# Charge and Contact on a Mixed Strand-and-Loop Surface

The target is a protein of the SMP-30/gluconolactonase/LRE family from Bradyrhizobium, and the binder is a 94-residue minibinder. The site poses a mixed chemical problem. Strands and loops present greasy side chains, among them a proline and several aromatic rings, next to arginines, lysines and acids. A binder must cover the greasy parts while placing each charge beside an opposite one. The effects described here were calculated from modelled interfaces; nothing was measured at the bench.

Target sequence: MTNGIDLSPEGVTLYVSESNSRQVWAYRLDGSKLLDPRLIRGFADFEVDGLRTDVDGRIYLARLSAGTIAVIGADGSLEREIPLRGKEPTNLTFGGPDGKTVFVTQKDGGFIEAFRVGRPGREPCLQMPRIC

Starting binder sequence: MYIPLEKDFKVKNFEEFKKFVERIARKFFKSKDIKIEVIKESDGGFLARIEAEGISIALSLRDNRLMVVVYPDKETPELEEKAKEIIEYIKKVR

Computed backbone of the complex, before any changes:
């Protein structure tokens, strides 16, 4: 079952999380077609859910029950595993005036937490090009 | 909203990580209601949580990189000062 979905900063790669297999996949976009599926990274434990990319192509991935956001390079390297207050992150987005605040939804409802990162998200950079 | 503490940190194995987590809990909390969870992931990552006395601490260790967030349940001066003390202690280990 797929859950997370976002684009690379260049807009030519689509990333998808597959929750049951705990995997992140990449597809090359050609118009409306998804081509050349490639496994980016899998995890041995804990399901995965929402994902978003930063301006440098890092994939931020919510890991349910692990209680973390994994930060994965486009090459599949796991650069960081950011621990969260809540154990059940479902989705995330980048925001704040500089695009460097990551907001995370937690499954247990009514709960949103946030943390700071060193590079802005892809989407805020599109809205505010000067923060890139 | 917090900036996660991030530092290089190495332990011999999972048991030494667990001892480190338990040492933090014993150093900062007196309550009989300390909740500690320490998990070894199949691929070698370590995760931990401590919840006590209105403070939550979450830790991850992978590839000799420790990340820690300390969350006071309320933004009171007492809890915020204790959270800072915990962060400063962890910064200075190894």
């Amino acid at each position: 079952m797929t859950n997370g979905i976002d684009l690379s900063p260049e807009g030519v790669t689509l990333y998808v999380s597959e929750s049951n297999s705990r995997q992140v996949w990449a597809y090359r976009l050609d118009g409306s077609k998804l081509l050349d599926p490639r496994l980016i990274r899998g995890f041995a434990d804990f399901e995965v859910d929402g994902l978003r990319t930063d301006v440098d192509g890092r994939i931020y991935l919510a890991r349910l029950s692990a209680g973390t956001i994994a930060v994965i390079g486009a090459d599949g390297s796991l650069e960081r595993e950011i621990p969260l207050r809540g154990k059940e992150p479902t989705n995330l987005t980048f925001g704040g005036p500089d695009g460097k605040t990551v907001f995370v939804t937690q499954k247990d409802g009514g709960f949103i937490e946030a943390f700071r990162v060193g590079r802005p998200g892809r989407e805020p950079c599109l809205q505010m090009p000067r923060i890139c | 909203m917090y900036i996660p503490l991030e530092k290089d940190f190495k332990v011999k194995n999972f048991e030494e990580f667990k001892k480190f987590v338990e040492r933090i809990a014993r150093k900062f909390f007196k309550s009989k209601d300390i909740k500690i969870e320490v998990i070894k992931e199949s691929d070698g990552g370590f995760l931990a949580r401590i919840e006590a006395e209105g403070i939550s601490i979450a830790l991850s260790l992978r590839d000799n990189r420790l990340m820690v967030v300390v969350y006071p349940d309320k933004e009171t001066p007492e809890l915020e000062e204790k959270a800072k003390e915990i962060i400063e202690y962890i910064k200075k280990v190894r």

In the starting model, binder strands 4 and 5 lie over the target's I82 and P83, with M67, V69, A58 and S60 all touching P83. Charged pairs surround this patch: binder E6 with target R80, E37 with K87, E41 with R63, R62 with E81, and D73 with R85. At the binder's first residues, M1, Y2 and I3 meet target R116. Two of the charged residues are also close to a like charge: E41 to target D45 and E81, and R62 to target R63.

## I3->H/L59->Q/R62->K/Y71->N

This candidate combined four replacements, and its predicted binding was greatly reduced. In the starting design, I3 packed against target R116, Y71 against R85, and L59 only grazed P83. R62 paired with E81 and rested on L78, close to R63. The model could not place the new version reliably, so its contacts cannot be read. Y71->N gives up a large aromatic side chain, which may have cost contact with R85. The starting design was kept.

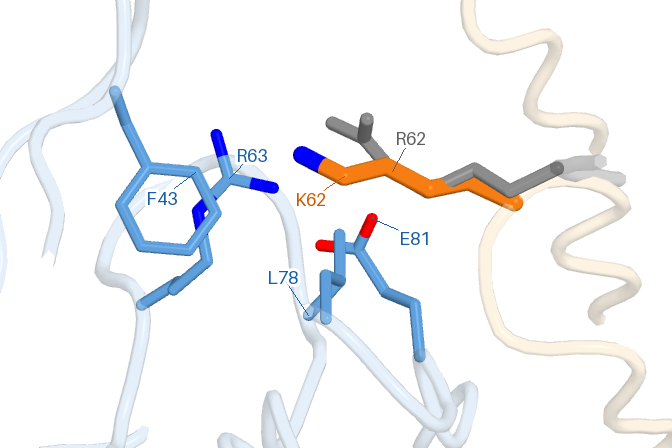
Old side chains are gray, new ones orange and target residues blue: R62->K, laid onto the earlier design's pose, near target F43, R63, L78 and E81. Only one of the repeated predictions is pictured each time, with dashes for its possible hydrogen bonds; only those that persist from model to model count as bonds in the text.

## I39->E/R62->K/V68->T/D73->Y

With these four replacements, the modelled interface deteriorated severely. I39 had packed on target F46, V68 had slight contact with P83, and D73 had formed a salt bridge with R85. Again no dependable placement emerged. Two changes look unfavorable on simple grounds: I39->E puts a charge where a greasy side chain met an aromatic ring, and D73->Y removes the negative partner of R85. Their separate effects are unknown, and the starting design remained the reference.

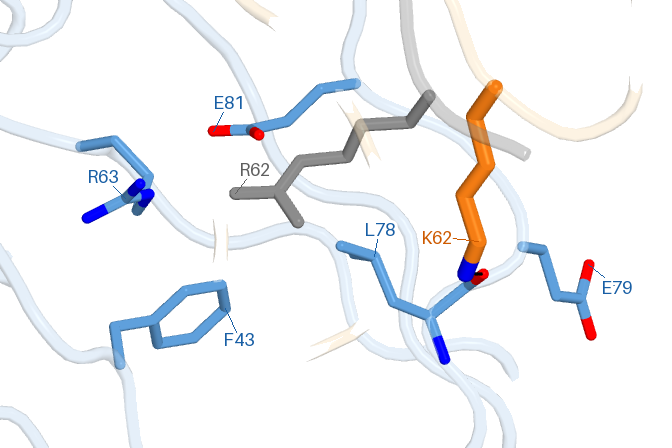
R62->K beside target F43, R63, L78, E79 and E81.

## D43->I/A58->Y/R62->K/V69->I

Predicted affinity was far lower for this candidate. D43 sat at the edge of target D45, while A58 and V69 both packed on P83. The binding pose was not resolved with confidence. A58->Y puts a bulky ring in place of a very small side chain, so crowding near P83 is a plausible cause, though not one the model can confirm. The starting design stood.

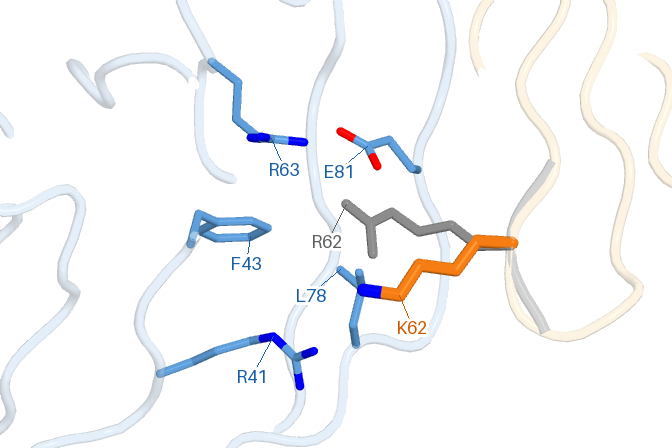
R62->K, laid onto the earlier design's pose, with target R41, F43, R63, L78 and E81.

## Y2->R/D43->G/V69->L

These three replacements together were predicted to be strongly deleterious. Y2 had made a backbone-to-backbone hydrogen bond with target R116, D43 had lain near D45, and V69 had packed on P83. The new arrangement could not be modelled dependably. Y2->R brings a positive charge toward the positive R116, a likely source of repulsion. Nothing was carried forward.

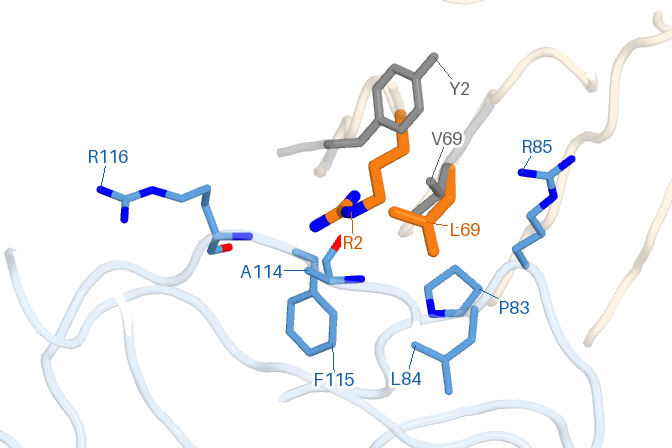
Y2->R and V69->L, laid onto the earlier design's pose, near target P83, L84, R85, A114, F115 and R116.

## I36->V/I39->H/L59->M

Here the replacements lay on strands 2 and 4, and predicted binding was improved. Position 36 had no steady target contact before or after. H39 still packed on target F46, as I39 had, and M59 touched P83 as lightly as L59 did. S60 lost its packing on P83. The contacts therefore do not account for the gain; a ring that is also polar may simply suit F46 better. All three replacements were carried into the best design so far.

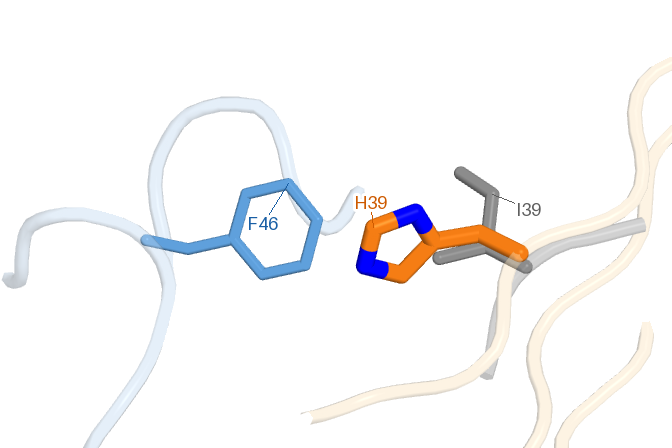
I39->H against target F46.

## H39->V/S56->T/A58->F/P72->F

Made on the updated design, this candidate was predicted to bind much more weakly. H39 had packed on target F46; S56 and P72 each had marginal contact with R85, and A58 with P83 and L84. No trustworthy pose was found. A58->F greatly enlarges a small side chain, and H39->V discards the ring facing F46, so either could have contributed. The best design so far was unchanged.

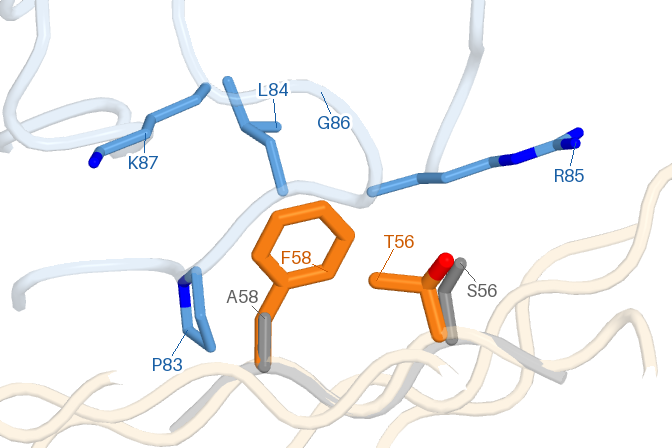
A58->F and S56->T, laid onto the earlier design's pose, near target P83, L84, R85, G86 and K87.

## Y2->L/P4->G/H39->F/L47->N

This set of four sharply lowered the predicted affinity. Y2 had hydrogen-bonded through its backbone to the backbones of target A114 and R116, P4 had packed on I82, H39 on F46, and L47 on F46 and A66. The model gave no reliable view of the replacements. L47->N puts a polar side chain where a greasy one had met F46, a probable loss. The candidate was set aside.

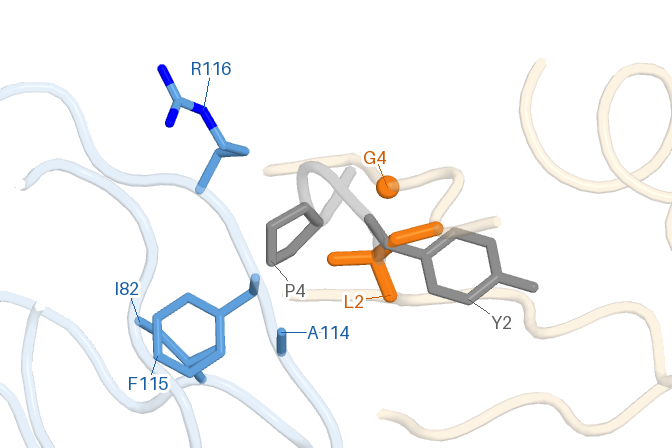
Y2->L and P4->G near target I82, A114, F115 and R116.

## M67->W/V69->W/Y71->D

With three changes along strand 5, the modelled interface became much worse. This time the contacts could be read. W67 kept M67's packing on target R80, I82 and P83, and D71 gained a salt bridge with R85. W69, however, left P83 and L84 for R85. Farther away, Y2 lost its backbone hydrogen bonds to A114 and R116, and P4 lost I82. Two bulky tryptophans may have disturbed the fit, a cost the new salt bridge did not offset. The best design so far stayed in place.

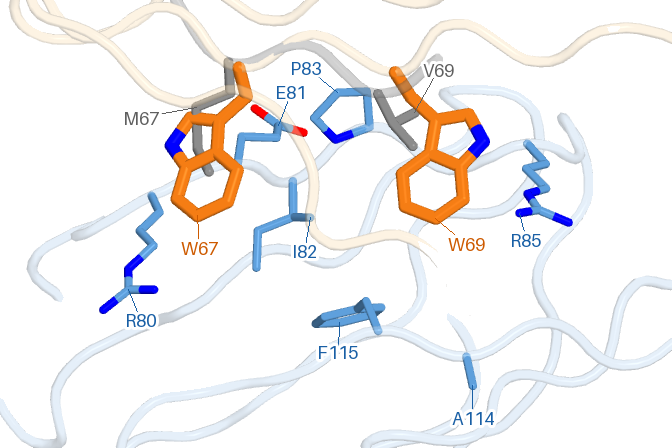
M67->W and V69->W near target R80, E81, I82, P83, R85, A114 and F115.

## Y2->F/P4->G/R49->L

Predicted binding was heavily reduced by this combination. R49 had been a key polar contact: its side chain hydrogen-bonded to the backbones of target L84 and R85 and lay along K87. Y2 had held A114 and R116, and P4 had packed on I82. The replacements could not be placed with confidence, but leucine cannot form the hydrogen bonds that R49 made. None of the three was retained.

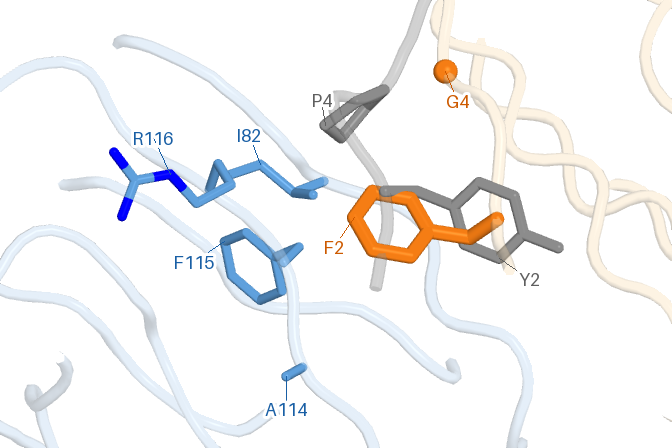
Y2->F and P4->G, laid onto the earlier design's pose, near target I82, A114, F115 and R116.

## E41->H/R49->Y/S56->T/R62->L

This candidate was predicted to be strongly deleterious. E41 lost its salt bridge with target R63 and R62 its salt bridge with E81, although H41 still packed on F46 and L62 on L78 and R80. Y49 hydrogen-bonded to the backbones of G67 and L84, no longer to that of R85. Y71 gained a hydrogen bond to the backbone of R85, but P4, H39 and L47 lost their packing. The loss of greasy contact is a reasonable explanation, and the blame cannot be assigned to one replacement. The best design so far was kept.

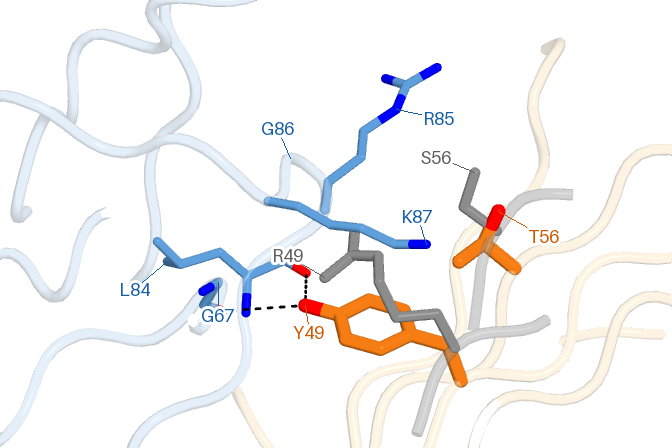
R49->Y and S56->T near target G67, L84, R85, G86 and K87.

## Y2->Q/S60->Q/M67->Y

These replacements were predicted to weaken binding substantially. Q2 kept a hydrogen bond to the backbone of target A114 and packed on F115, but the one to R116 was gone. Q60 exchanged S60's hydrogen bond to the backbone of E81 for packing on E81 and P83. Y67 no longer touched I82, and M1 lost T101, A114 and F115. Fewer greasy contacts probably mattered. Nothing was carried forward.

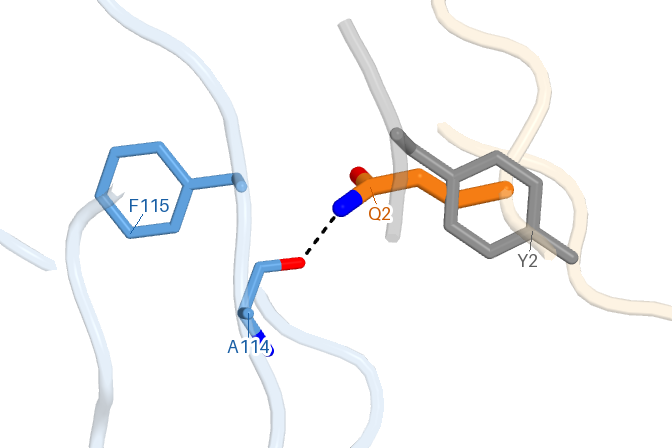
Y2->Q near target A114 and F115.

## I3->F/E41->T/S56->V/R62->Q

Four replacements spread over strands 1, 2 and 4 came together here, and the modelled interface improved. F3 lost I3's contact with target R116, and M1 again lost T101, A114 and F115. T41 gave up the salt bridge with R63 and Q62 the one with E81. In return, E41's negative charge no longer lay near D45 and E81, nor R62's positive charge near R63. Y2 gained a side-chain hydrogen bond to the backbone of R116, and S42 one to that of A44. Relief of like-charge repulsion may explain part of the gain, but no replacement was tested alone. All four joined the best design so far.

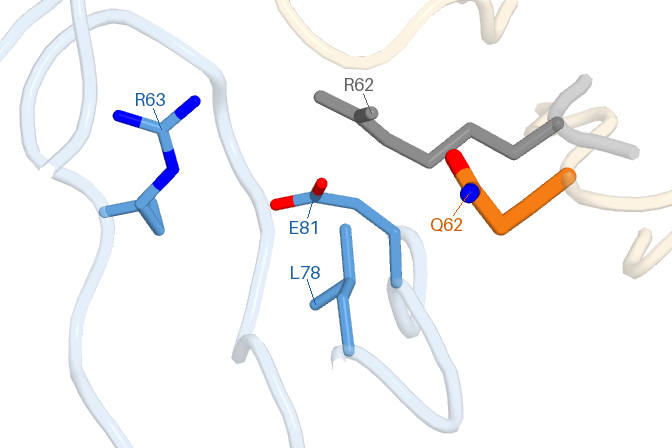
R62->Q near target R63, L78 and E81.

## Y2->R/P72->A/E85->K

Built on that updated design, this candidate had far lower predicted affinity. R2 still packed on target F115 but lost Y2's hydrogen bond to the backbone of R116. Positions 72 and 85 had no steady target contact before or after. The binder shifted on the surface, and S42 lost its packing on D45. A positive charge near R116 is a plausible problem. The best design so far was unaltered.

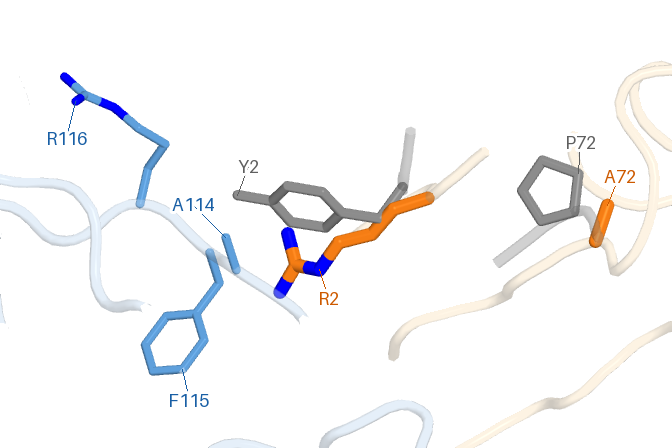
Y2->R and P72->A near target A114, F115 and R116.

## D43->E/S60->R/Q62->M

Predicted binding dropped steeply with these three. D43 had paired with target R41; the longer E43 paired with R63 instead and remained close to the acids D45 and E81. R60 formed a salt bridge with E81 but lost S60's hydrogen bond to that residue's backbone. M62 packed on L78 and R80. The pose moved, and S42 lost its hydrogen bond to A44. The extra length of E43 and R60 may have forced the shift. The candidate was not adopted.

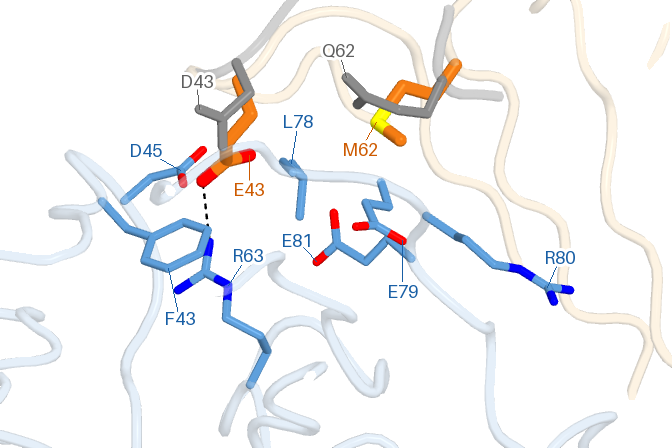
D43->E and Q62->M near target F43, D45, R63, L78, E79, R80 and E81.

## R49->H/A58->M/M67->F

The modelled interface deteriorated badly in this candidate. R49 had bound the backbones of target L84 and R85, A58 had lightly met P83 and L84, and M67 had covered R80, I82 and P83. No dependable pose was obtained. Histidine is shorter than arginine and may not reach the same partners, while A58->M adds bulk. The previous best remained.

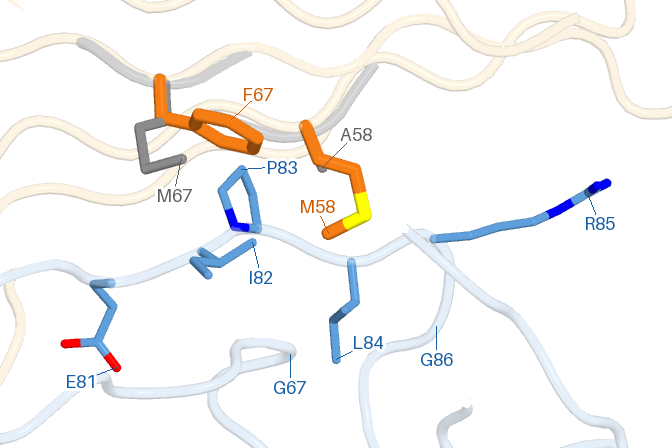
M67->F and A58->M, laid onto the earlier design's pose, near target G67, E81, I82, P83, L84, R85 and G86.

## D43->E/R49->A/A58->G/M67->I

This combination was predicted to be highly deleterious. It altered D43's salt bridge with target R41, R49's hydrogen bonds to the backbones of L84 and R85, A58's slight contact with P83 and L84, and M67's packing on R80, I82 and P83. The result had no reliable placement. R49->A removes both the charge and the hydrogen-bonding group, the clearest likely loss. None of the changes was kept.

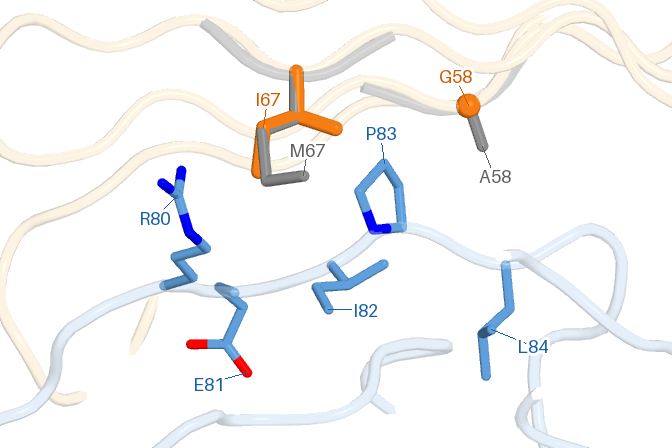
M67->I and A58->G, laid onto the earlier design's pose, near target R80, E81, I82, P83 and L84.

## S42->N/V69->L/D73->W

Together, these replacements were predicted to weaken binding greatly. N42 kept the backbone hydrogen bond to target D45 but lost S42's side-chain hydrogen bonds to D45 and to the backbone of A44. L69 moved from P83 to L84 and R85. W73 packed on R85 without D73's salt bridge, and Y71 lost its hydrogen bond to E113. The lost polar pairings offer a reasonable explanation. The best design so far held.

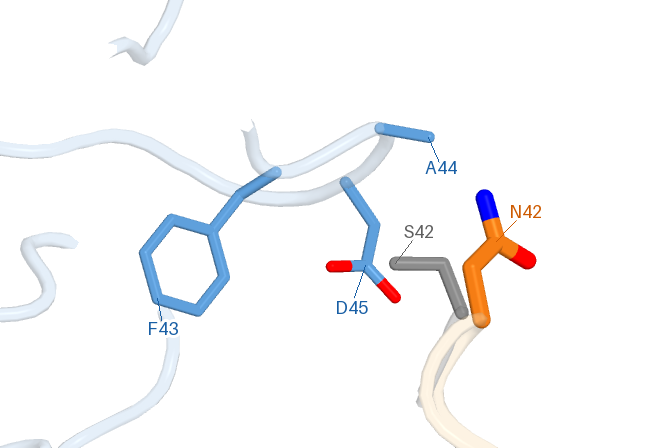
S42->N near target F43, A44 and D45.

## E37->Y/D63->M/Y71->V/P72->Y

Much poorer binding was predicted for this candidate. E37 had paired with target K87, and Y71 had packed on R85 and hydrogen-bonded to E113; D63 only brushed L78. The new pose was uncertain. Neither E37->Y nor Y71->V can preserve the polar pairing it replaced, which probably contributed. The reference design was unchanged.

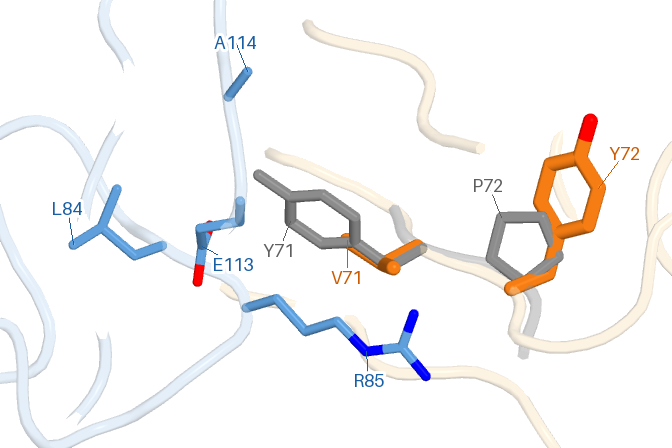
Y71->V and P72->Y, laid onto the earlier design's pose, near target L84, R85, E113 and A114.

## E37->D/S42->V/S60->L/Y71->R

These four brought a large fall in predicted affinity. E37 had paired with target K87, S42 had hydrogen-bonded to D45 and A44, S60 to the backbone of E81, and Y71 to E113. The model settled on no trustworthy arrangement. Valine and leucine cannot replace the side-chain hydrogen bonds of the two serines, and Y71->R sets a positive charge near R85. The candidate was not carried forward.

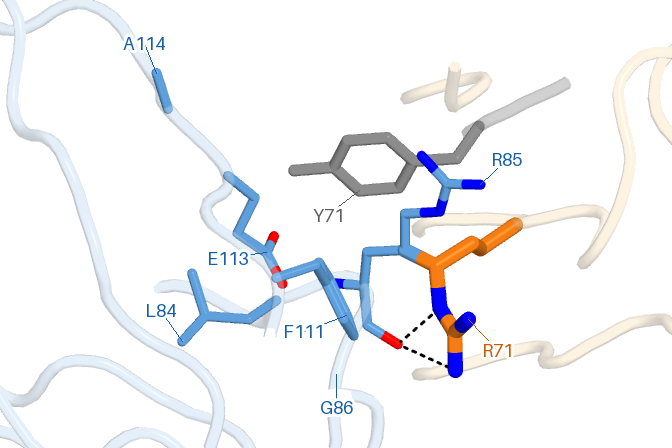
Y71->R near target L84, R85, G86, F111, E113 and A114.

## The best design overall

The best predicted design combines I36->V/I39->H/L59->M with I3->F/E41->T/S56->V/R62->Q. Its modelled interface is confident and better than that of the starting design.

Final binder sequence: MYFPLEKDFKVKNFEEFKKFVERIARKFFKSKDIKVEVHKTSDGGFLARIEAEGIVIAMSLQDNRLMVVVYPDKETPELEEKAKEIIEYIKKVR

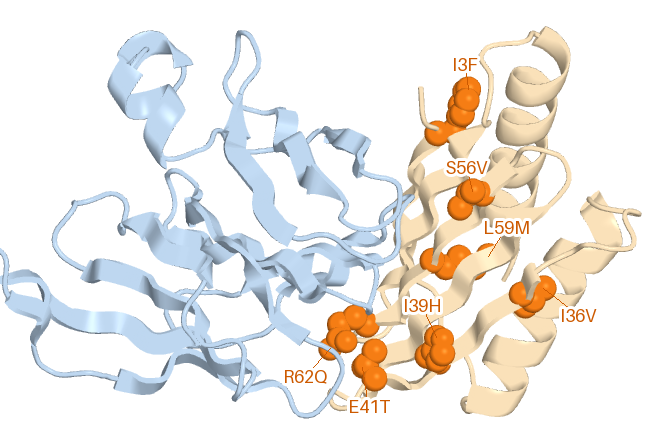
The whole final complex, with the target pale blue, the binder pale orange and the side chains that differ from the start shown as orange spheres.

## What this target wants from a binder

The predictions favor a compact greasy center framed by well-matched polar contacts. M67 covers target R80, I82 and P83, V69 packs on P83, and L47 meets F46, A66 and T68. Every candidate that altered one of these positions fared much worse, even when larger aromatic side chains were used. Because other replacements were always present, that supports keeping these residues without proving each one essential.

Around the center, the favored charges are acids facing the target's bases: E6 toward R80, E37 toward K87, D43 toward R41 and D73 toward R85. R49 suits the stretch around L84 and R85, where its side chain hydrogen-bonds to the target's backbone. Small S42 and S60 make similar bonds near A44 and E81, while Y2 and Y71 combine an aromatic ring with a hydrogen bond, near R116 and E113 respectively. No alternative tried at these positions, E6 aside since it was never varied, appeared in an improved candidate.

Positions 39, 41 and 62 could change with benefit, at least in company. Histidine is favored opposite F46, and uncharged polar threonine and glutamine are favored where charges had sat close to like charges. At position 62, lysine, leucine and methionine appeared only in poorer candidates.

The predictions advise against bulk at A58, positive charge at position 2 near R116, and the loss of side-chain hydrogen bonds to the target's backbone. They also caution against counting salt bridges: two candidates gained one with R85 or E81 and were still much worse, while the best design gave up two.